Nanobody variants against an Fe2OG dioxygenase domain-containing protein

Target, an Fe2OG dioxygenase domain-containing protein: MAAVPSEPDQHGLFDMPEPPREPVDLPSGARFLPDWLTMDQQQWIVRQYRQWRNGPVPPRRPRYGSGQMSVEMLSLGWHWAGNGFSRNAVDVNNARILPMPDWAVKVGRMVTGDPTYTPDSLLANHYGPGATMGMHRDADESSPAPVVSLSIGDTCRFRFGNAETRTKPYTDVELRSGDAFVFGGPARWNFHGVPRVLDGTAPDECGITGRLNITMRVTGMDS

Starting nanobody, numbered sequentially along the chain: EVQLLESGGGEVQPGGSLRLSCAASGFTFSIRAMSWYRQAPGKQREWVSTIFYNGRAIYAESVKGRFTISRDNAKNTLYLQMSSLRAEDTAVYYCAKVTLIMSDSGSITNYYYWGQGTLVTVKP

All structures and binding changes here are computed rather than measured, and reflect how a predictive model rates each variant's interface.

How does the starting nanobody fare with threonine in place of Ile31 in CDR1 and leucine in place of Met102 in CDR3?

Prediction: The modelled interface deteriorates sharply. Ile31 originally rests against target Pro23, Leu33 and Trp36, and Met102 against target Gln41 and Trp44, but the variant cannot be placed reliably. Either mutation could spoil that packing. The starting design remains the parent sequence.

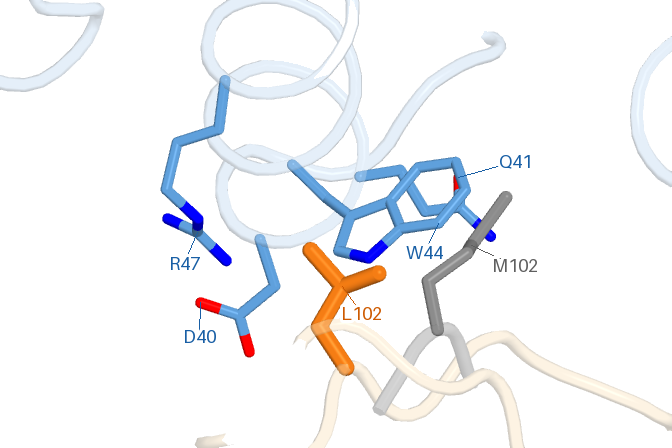
Leucine (orange) in place of Met102 (gray), overlaid on the parent's pose, with target Gln41 and Trp44 among the residues in blue. Only one of the repeated predictions is pictured each time, with dashes for its possible hydrogen bonds; the text counts only contacts that most of the models share.

What does phenylalanine in place of Ser103 in CDR3 do?

Prediction: It is harmless but brings no gain, and is not kept. Both residues hydrogen-bond to target Trp44 through their own backbone, which probably explains why the side chain matters little.

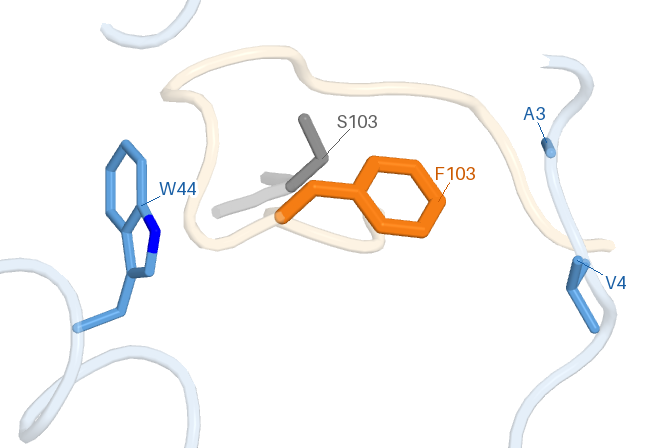
Phenylalanine in place of Ser103, with target Ala3, Val4 and Trp44.

What about phenylalanine in place of Met102?

Prediction: Predicted affinity increases, and this design becomes the parent sequence. The ring keeps methionine's contacts with target Gln41 and Trp44 and also reaches Ile45, Trp103 and Val107. A broad aromatic side chain seems to fill this largely hydrophobic space between helices more fully.

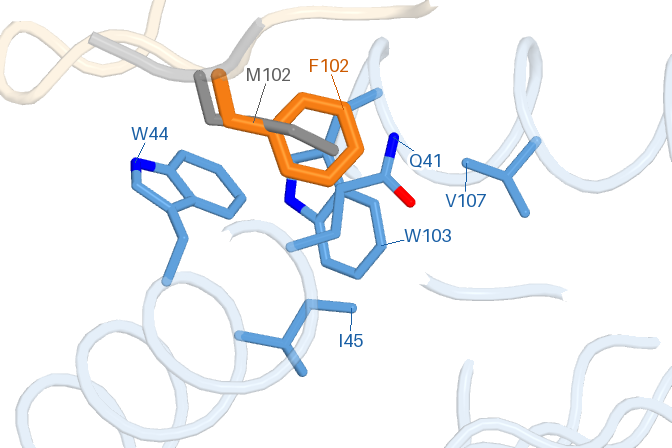
Phenylalanine in place of Met102, among target Gln41, Trp44, Ile45, Trp103 and Val107.

How does arginine in place of the new Phe102 compare?

Prediction: Predicted binding is weaker, so phenylalanine stays. Arginine finds no lasting partner on the target, and the nanobody adopts a different pose. Its charge is probably ill suited to the nonpolar surface the ring covers.

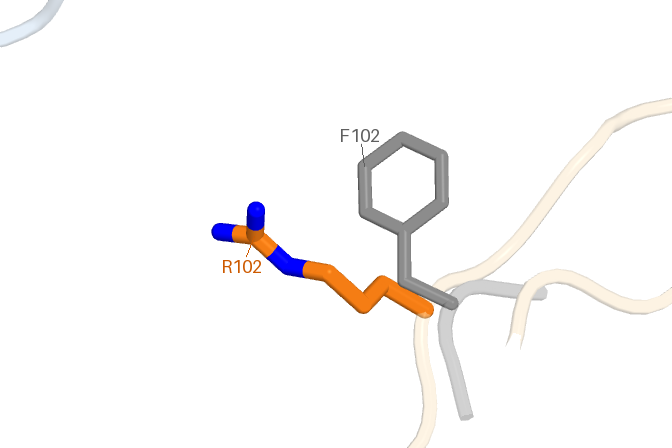
Arginine in place of Phe102, with the parent overlaid on the variant's pose.

What follows from histidine in place of Arg56 in CDR2?

Prediction: The modelled interface improves, and histidine is carried forward. Arginine forms a salt bridge with target Asp114 and leans on Pro115, whereas histidine retains only the proline contact. The contacts do not explain the gain, though exposed salt bridges often contribute little because water competes for both charges.

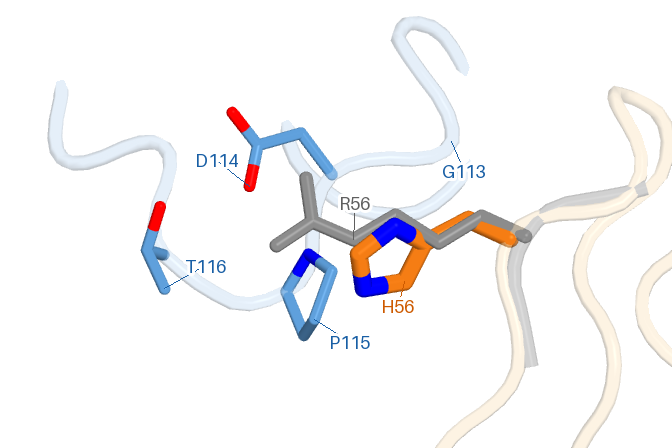
Histidine in place of Arg56, beside target Asp114 and Pro115.

What happens with threonine in place of Ile31 and asparagine in place of Phe52 in CDR2?

Prediction: The design scores far below the parent sequence and is dropped. In the parent, Ile31 meets the hydrophobic patch around target Leu33, and Phe52 lies against target Gly113 and Pro115. The variant has no trustworthy pose. Smaller, more polar residues plausibly weaken both patches, but their effects cannot be separated.

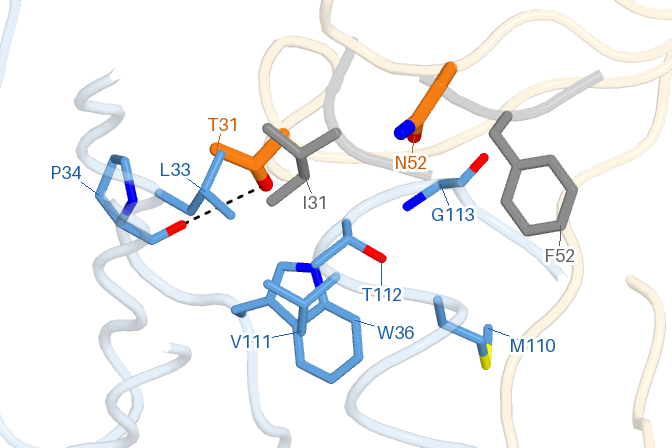
Threonine in place of Ile31 and asparagine in place of Phe52, near target Leu33, Trp36, Met110 and Gly113.

How does the design respond to tyrosine in place of Asp104 and methionine in place of Ile108, both in CDR3?

Prediction: Predicted affinity decreases greatly, and neither mutation is kept. Tyrosine gives up aspartate's salt bridge to target Arg47 without finding a stable replacement, and binder Ser103 loses its backbone hydrogen bond to target Trp44. Methionine still touches target Trp103, as isoleucine does. Position 104 is therefore the likelier cause, although it is not tested alone.

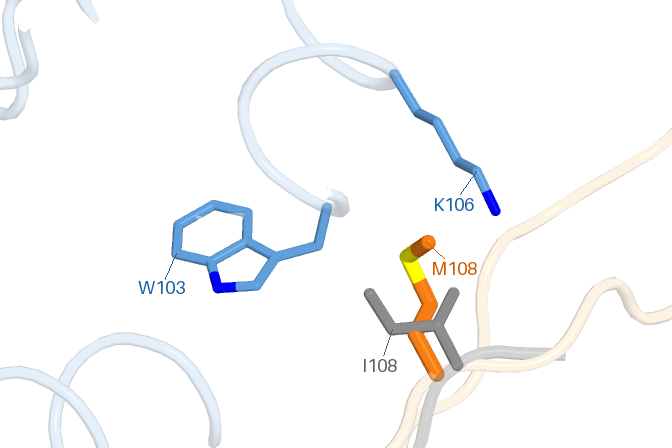
Methionine in place of Ile108, with target Trp103 and Lys106.

What is the effect of tyrosine in place of Arg32 in CDR1?

Prediction: The mutation is predicted to be very harmful, so arginine stays. Both side chains lie against target Trp36 and hydrogen-bond to its backbone, but only arginine also bonds to the backbone of target Asp35. Its guanidinium group can probably span neighbouring carbonyls in a way that a single hydroxyl cannot.

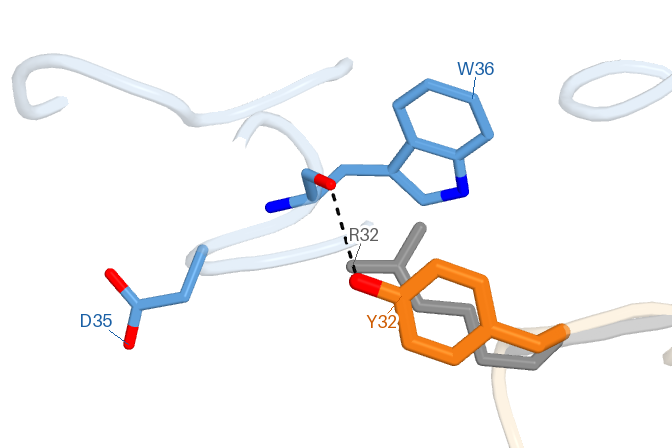
Tyrosine in place of Arg32, beside target Asp35 and Trp36.

How does leucine in place of Phe52 fare?

Prediction: Predicted binding is much weaker, and the parent sequence stands. Phenylalanine covers target Gly113 and Pro115, while the leucine design has no dependable placement. Hydrophobicity alone appears insufficient here, perhaps because a flat ring fits against glycine and proline better than a branched chain does.

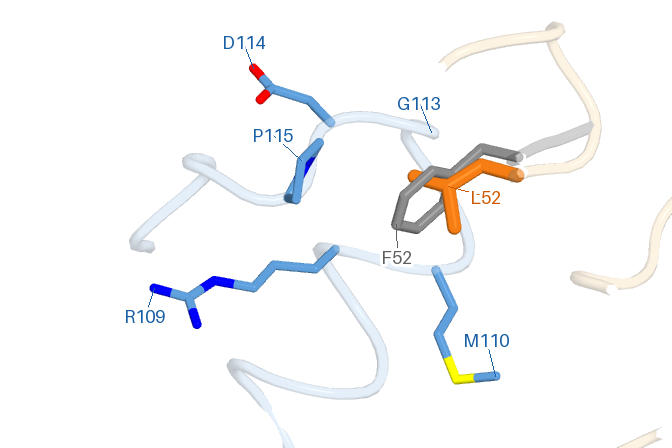
Leucine in place of Phe52, near target Met110, Gly113 and Pro115.

What does tryptophan in place of Ile31 do?

Prediction: The modelled interface deteriorates severely, and isoleucine is retained. It nestles among target Pro23, Leu33 and Trp36, where the much larger indole may not fit. The variant's pose is too uncertain to confirm such crowding.

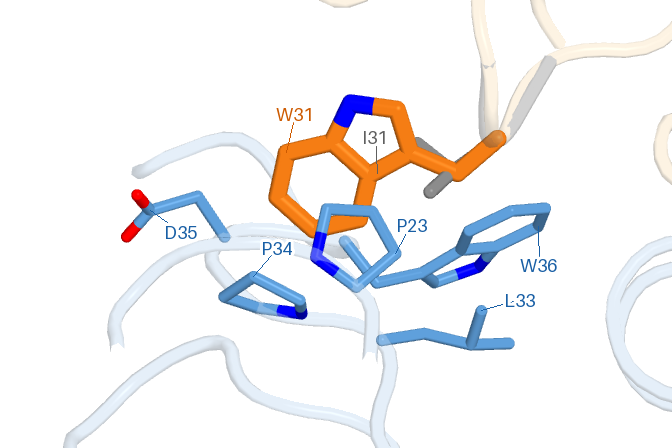
Tryptophan in place of Ile31, overlaid on the parent's pose, with target Pro23, Leu33 and Trp36.

What comes of leucine in place of Val98 and isoleucine in place of Phe102, both in CDR3?

Prediction: The design scores below the parent sequence and is set aside. Leucine sits more firmly on target Met110 than valine does, but isoleucine keeps only target Trp44 from the ring's contacts. Binder Gly106 and Ile108 now engage that tryptophan, while Ser103 loses its bond to it and Asp104 loses its salt bridge to target Arg47. Removing the ring may let the loop shift, though either mutation could contribute.

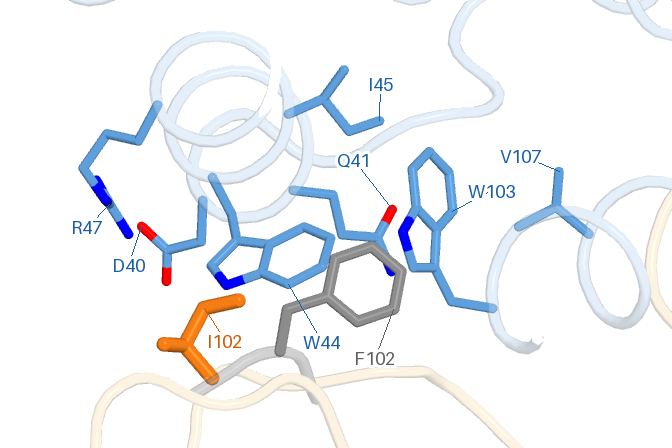
Isoleucine in place of Phe102, with target Gln41, Trp44, Ile45 and Trp103.

What about valine in place of both Thr99 and Ile108 in CDR3?

Prediction: Predicted binding is stronger, and both mutations enter the parent sequence. Position 99 only grazes target Gln41 before and after, while Val108 keeps the contact with target Trp103 and adds Lys106. Binder Leu100 and Phe102 also pick up contact with target Val107. The loop seems to settle closer to the helix, but neither valine can be credited alone.

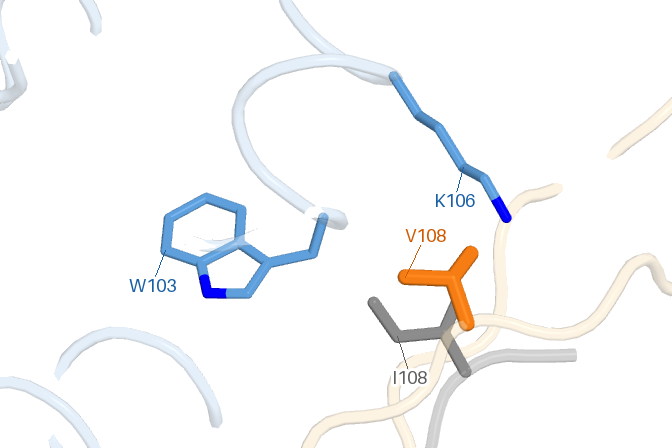
Valine in place of Ile108, with target Trp103 and Lys106.

What happens with methionine in place of Tyr53 in CDR2 and lysine in place of Gly106 in CDR3?

Prediction: The pair is predicted to be highly harmful and is discarded. Methionine preserves tyrosine's packing against target Arg31 and Leu33, but loses Val111 and Gly113, including the hydrogen bond to the Val111 backbone. Binder Phe52 also parts from target Met110. Position 106 merely trades a glancing contact with target Trp44 for one with Gln48. The missing tyrosine is a plausible cause, although replacing glycine could also strain CDR3.

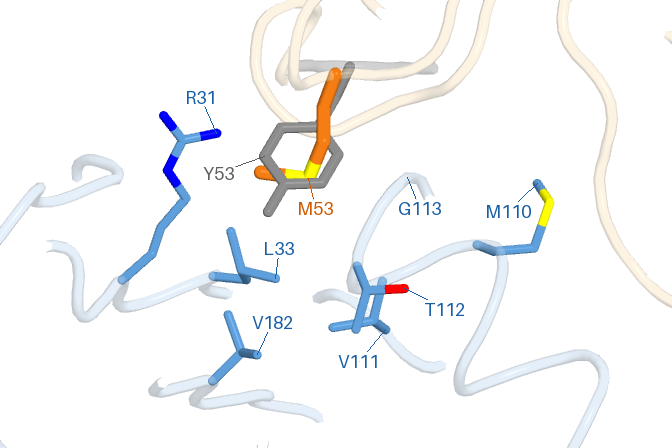
Methionine in place of Tyr53, near target Arg31, Leu33, Val111 and Gly113.

How does valine in place of His56 compare?

Prediction: Predicted affinity is essentially unchanged, and histidine stays. Histidine rests on target Pro115, whereas valine only brushes it and Gly113. Elsewhere, binder Leu100 gains contact with target Met110. Close packing at position 56 appears dispensable.

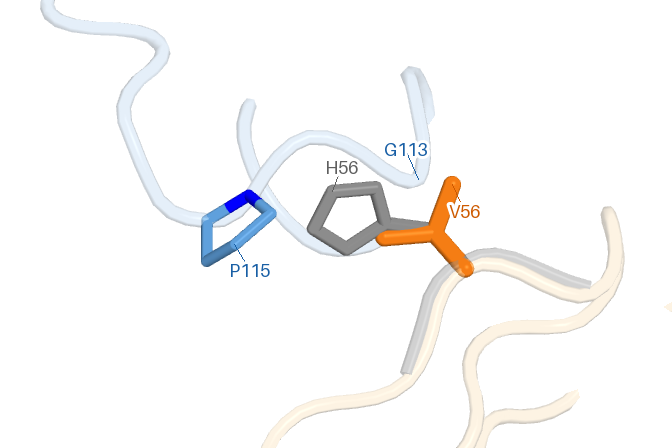
Valine in place of His56, beside target Gly113 and Pro115.

What results from serine in place of Asn54 in CDR2 and leucine in place of Val99?

Prediction: The modelled interface improves, and both mutations are kept. Serine retains asparagine's packing and hydrogen bond at the backbone of target Gly113, but loses the bond to Thr112. Leucine skims target Thr38 as well as Gln41, and binder Leu100 shifts from target Val107 to Met110. These small exchanges neither clearly explain the gain nor show which mutation supplies it.

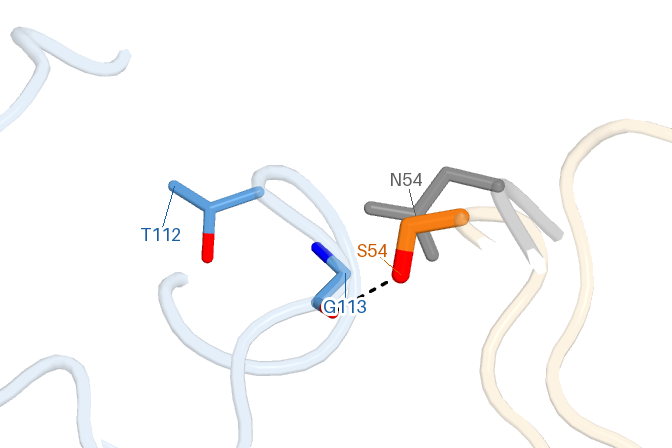
Serine in place of Asn54, with target Thr112 and Gly113.

How does a design with valine in place of Ile31 and arginine in place of Phe52 fare?

Prediction: Predicted affinity decreases steeply, and the parent sequence is unchanged. Ile31 normally contacts target Pro23, Leu33 and Trp36, and Phe52 contacts target Met110, Gly113 and Pro115, but no convincing pose emerges for the variant. Valine may underfill the first patch, or arginine may bring an unwelcome charge to the second.

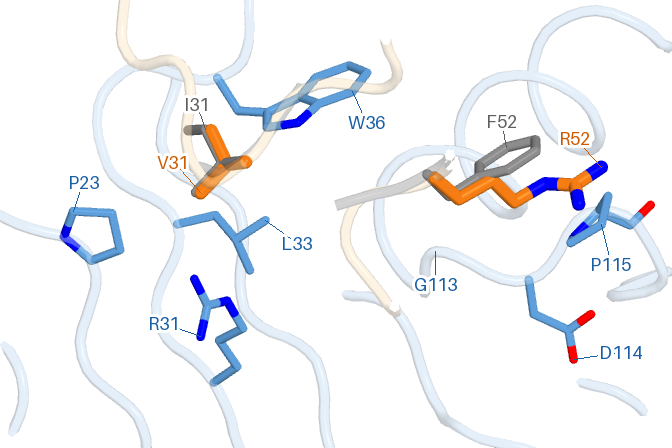
Valine in place of Ile31 and arginine in place of Phe52, overlaid on the parent's pose, near target Leu33, Trp36, Gly113 and Pro115.

The best design overall carries Ser54, His56, Leu99, Phe102 and Val108. It scores far above the starting nanobody, and its interface is modelled with confidence.

Its sequence: EVQLLESGGGEVQPGGSLRLSCAASGFTFSIRAMSWYRQAPGKQREWVSTIFYSGHAIYAESVKGRFTISRDNAKNTLYLQMSSLRAEDTAVYYCAKVLLIFSDSGSVTNYYYWGQGTLVTVKP

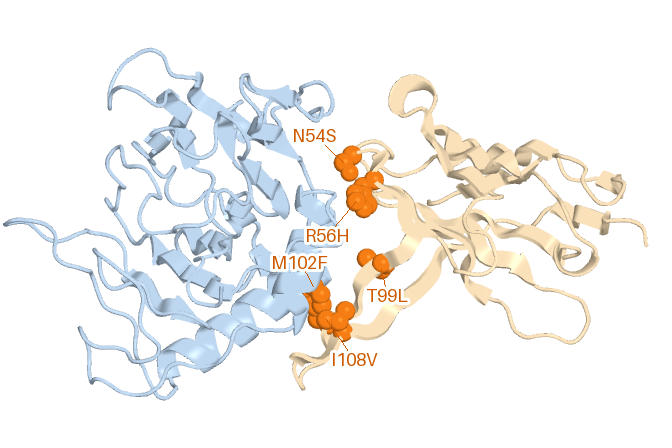
The whole final complex, with the target pale blue, the nanobody pale orange and side chains that differ from the start as orange spheres.

Against this target, the predictions favor closely fitted nonpolar packing supported by backbone hydrogen bonds. In CDR1, that means a medium-sized hydrophobic residue, Ile31, on target Pro23, Leu33 and Trp36, with Arg32 bonding to the backbone of target Asp35 and Trp36. In CDR2, it means aromatic Phe52 and Tyr53 along the target stretch from Met110 to Pro115. In CDR3, they favor Phe102 against target Trp44 and Trp103, aliphatic Leu100 and Val108 along the helix bearing target Lys106, and probably an acidic residue at 104 facing target Arg47.

Binder position 103 tolerates serine or phenylalanine, position 56 does about equally well with histidine or valine, and Ser54 and Leu99 are supported only as a pair. The clearest things to avoid are great bulk at 31, tyrosine at 32, loss of the ring at 52 and arginine at 102. Designs that replace Tyr53 or Asp104 also show much weaker predicted binding, although each carries a second mutation.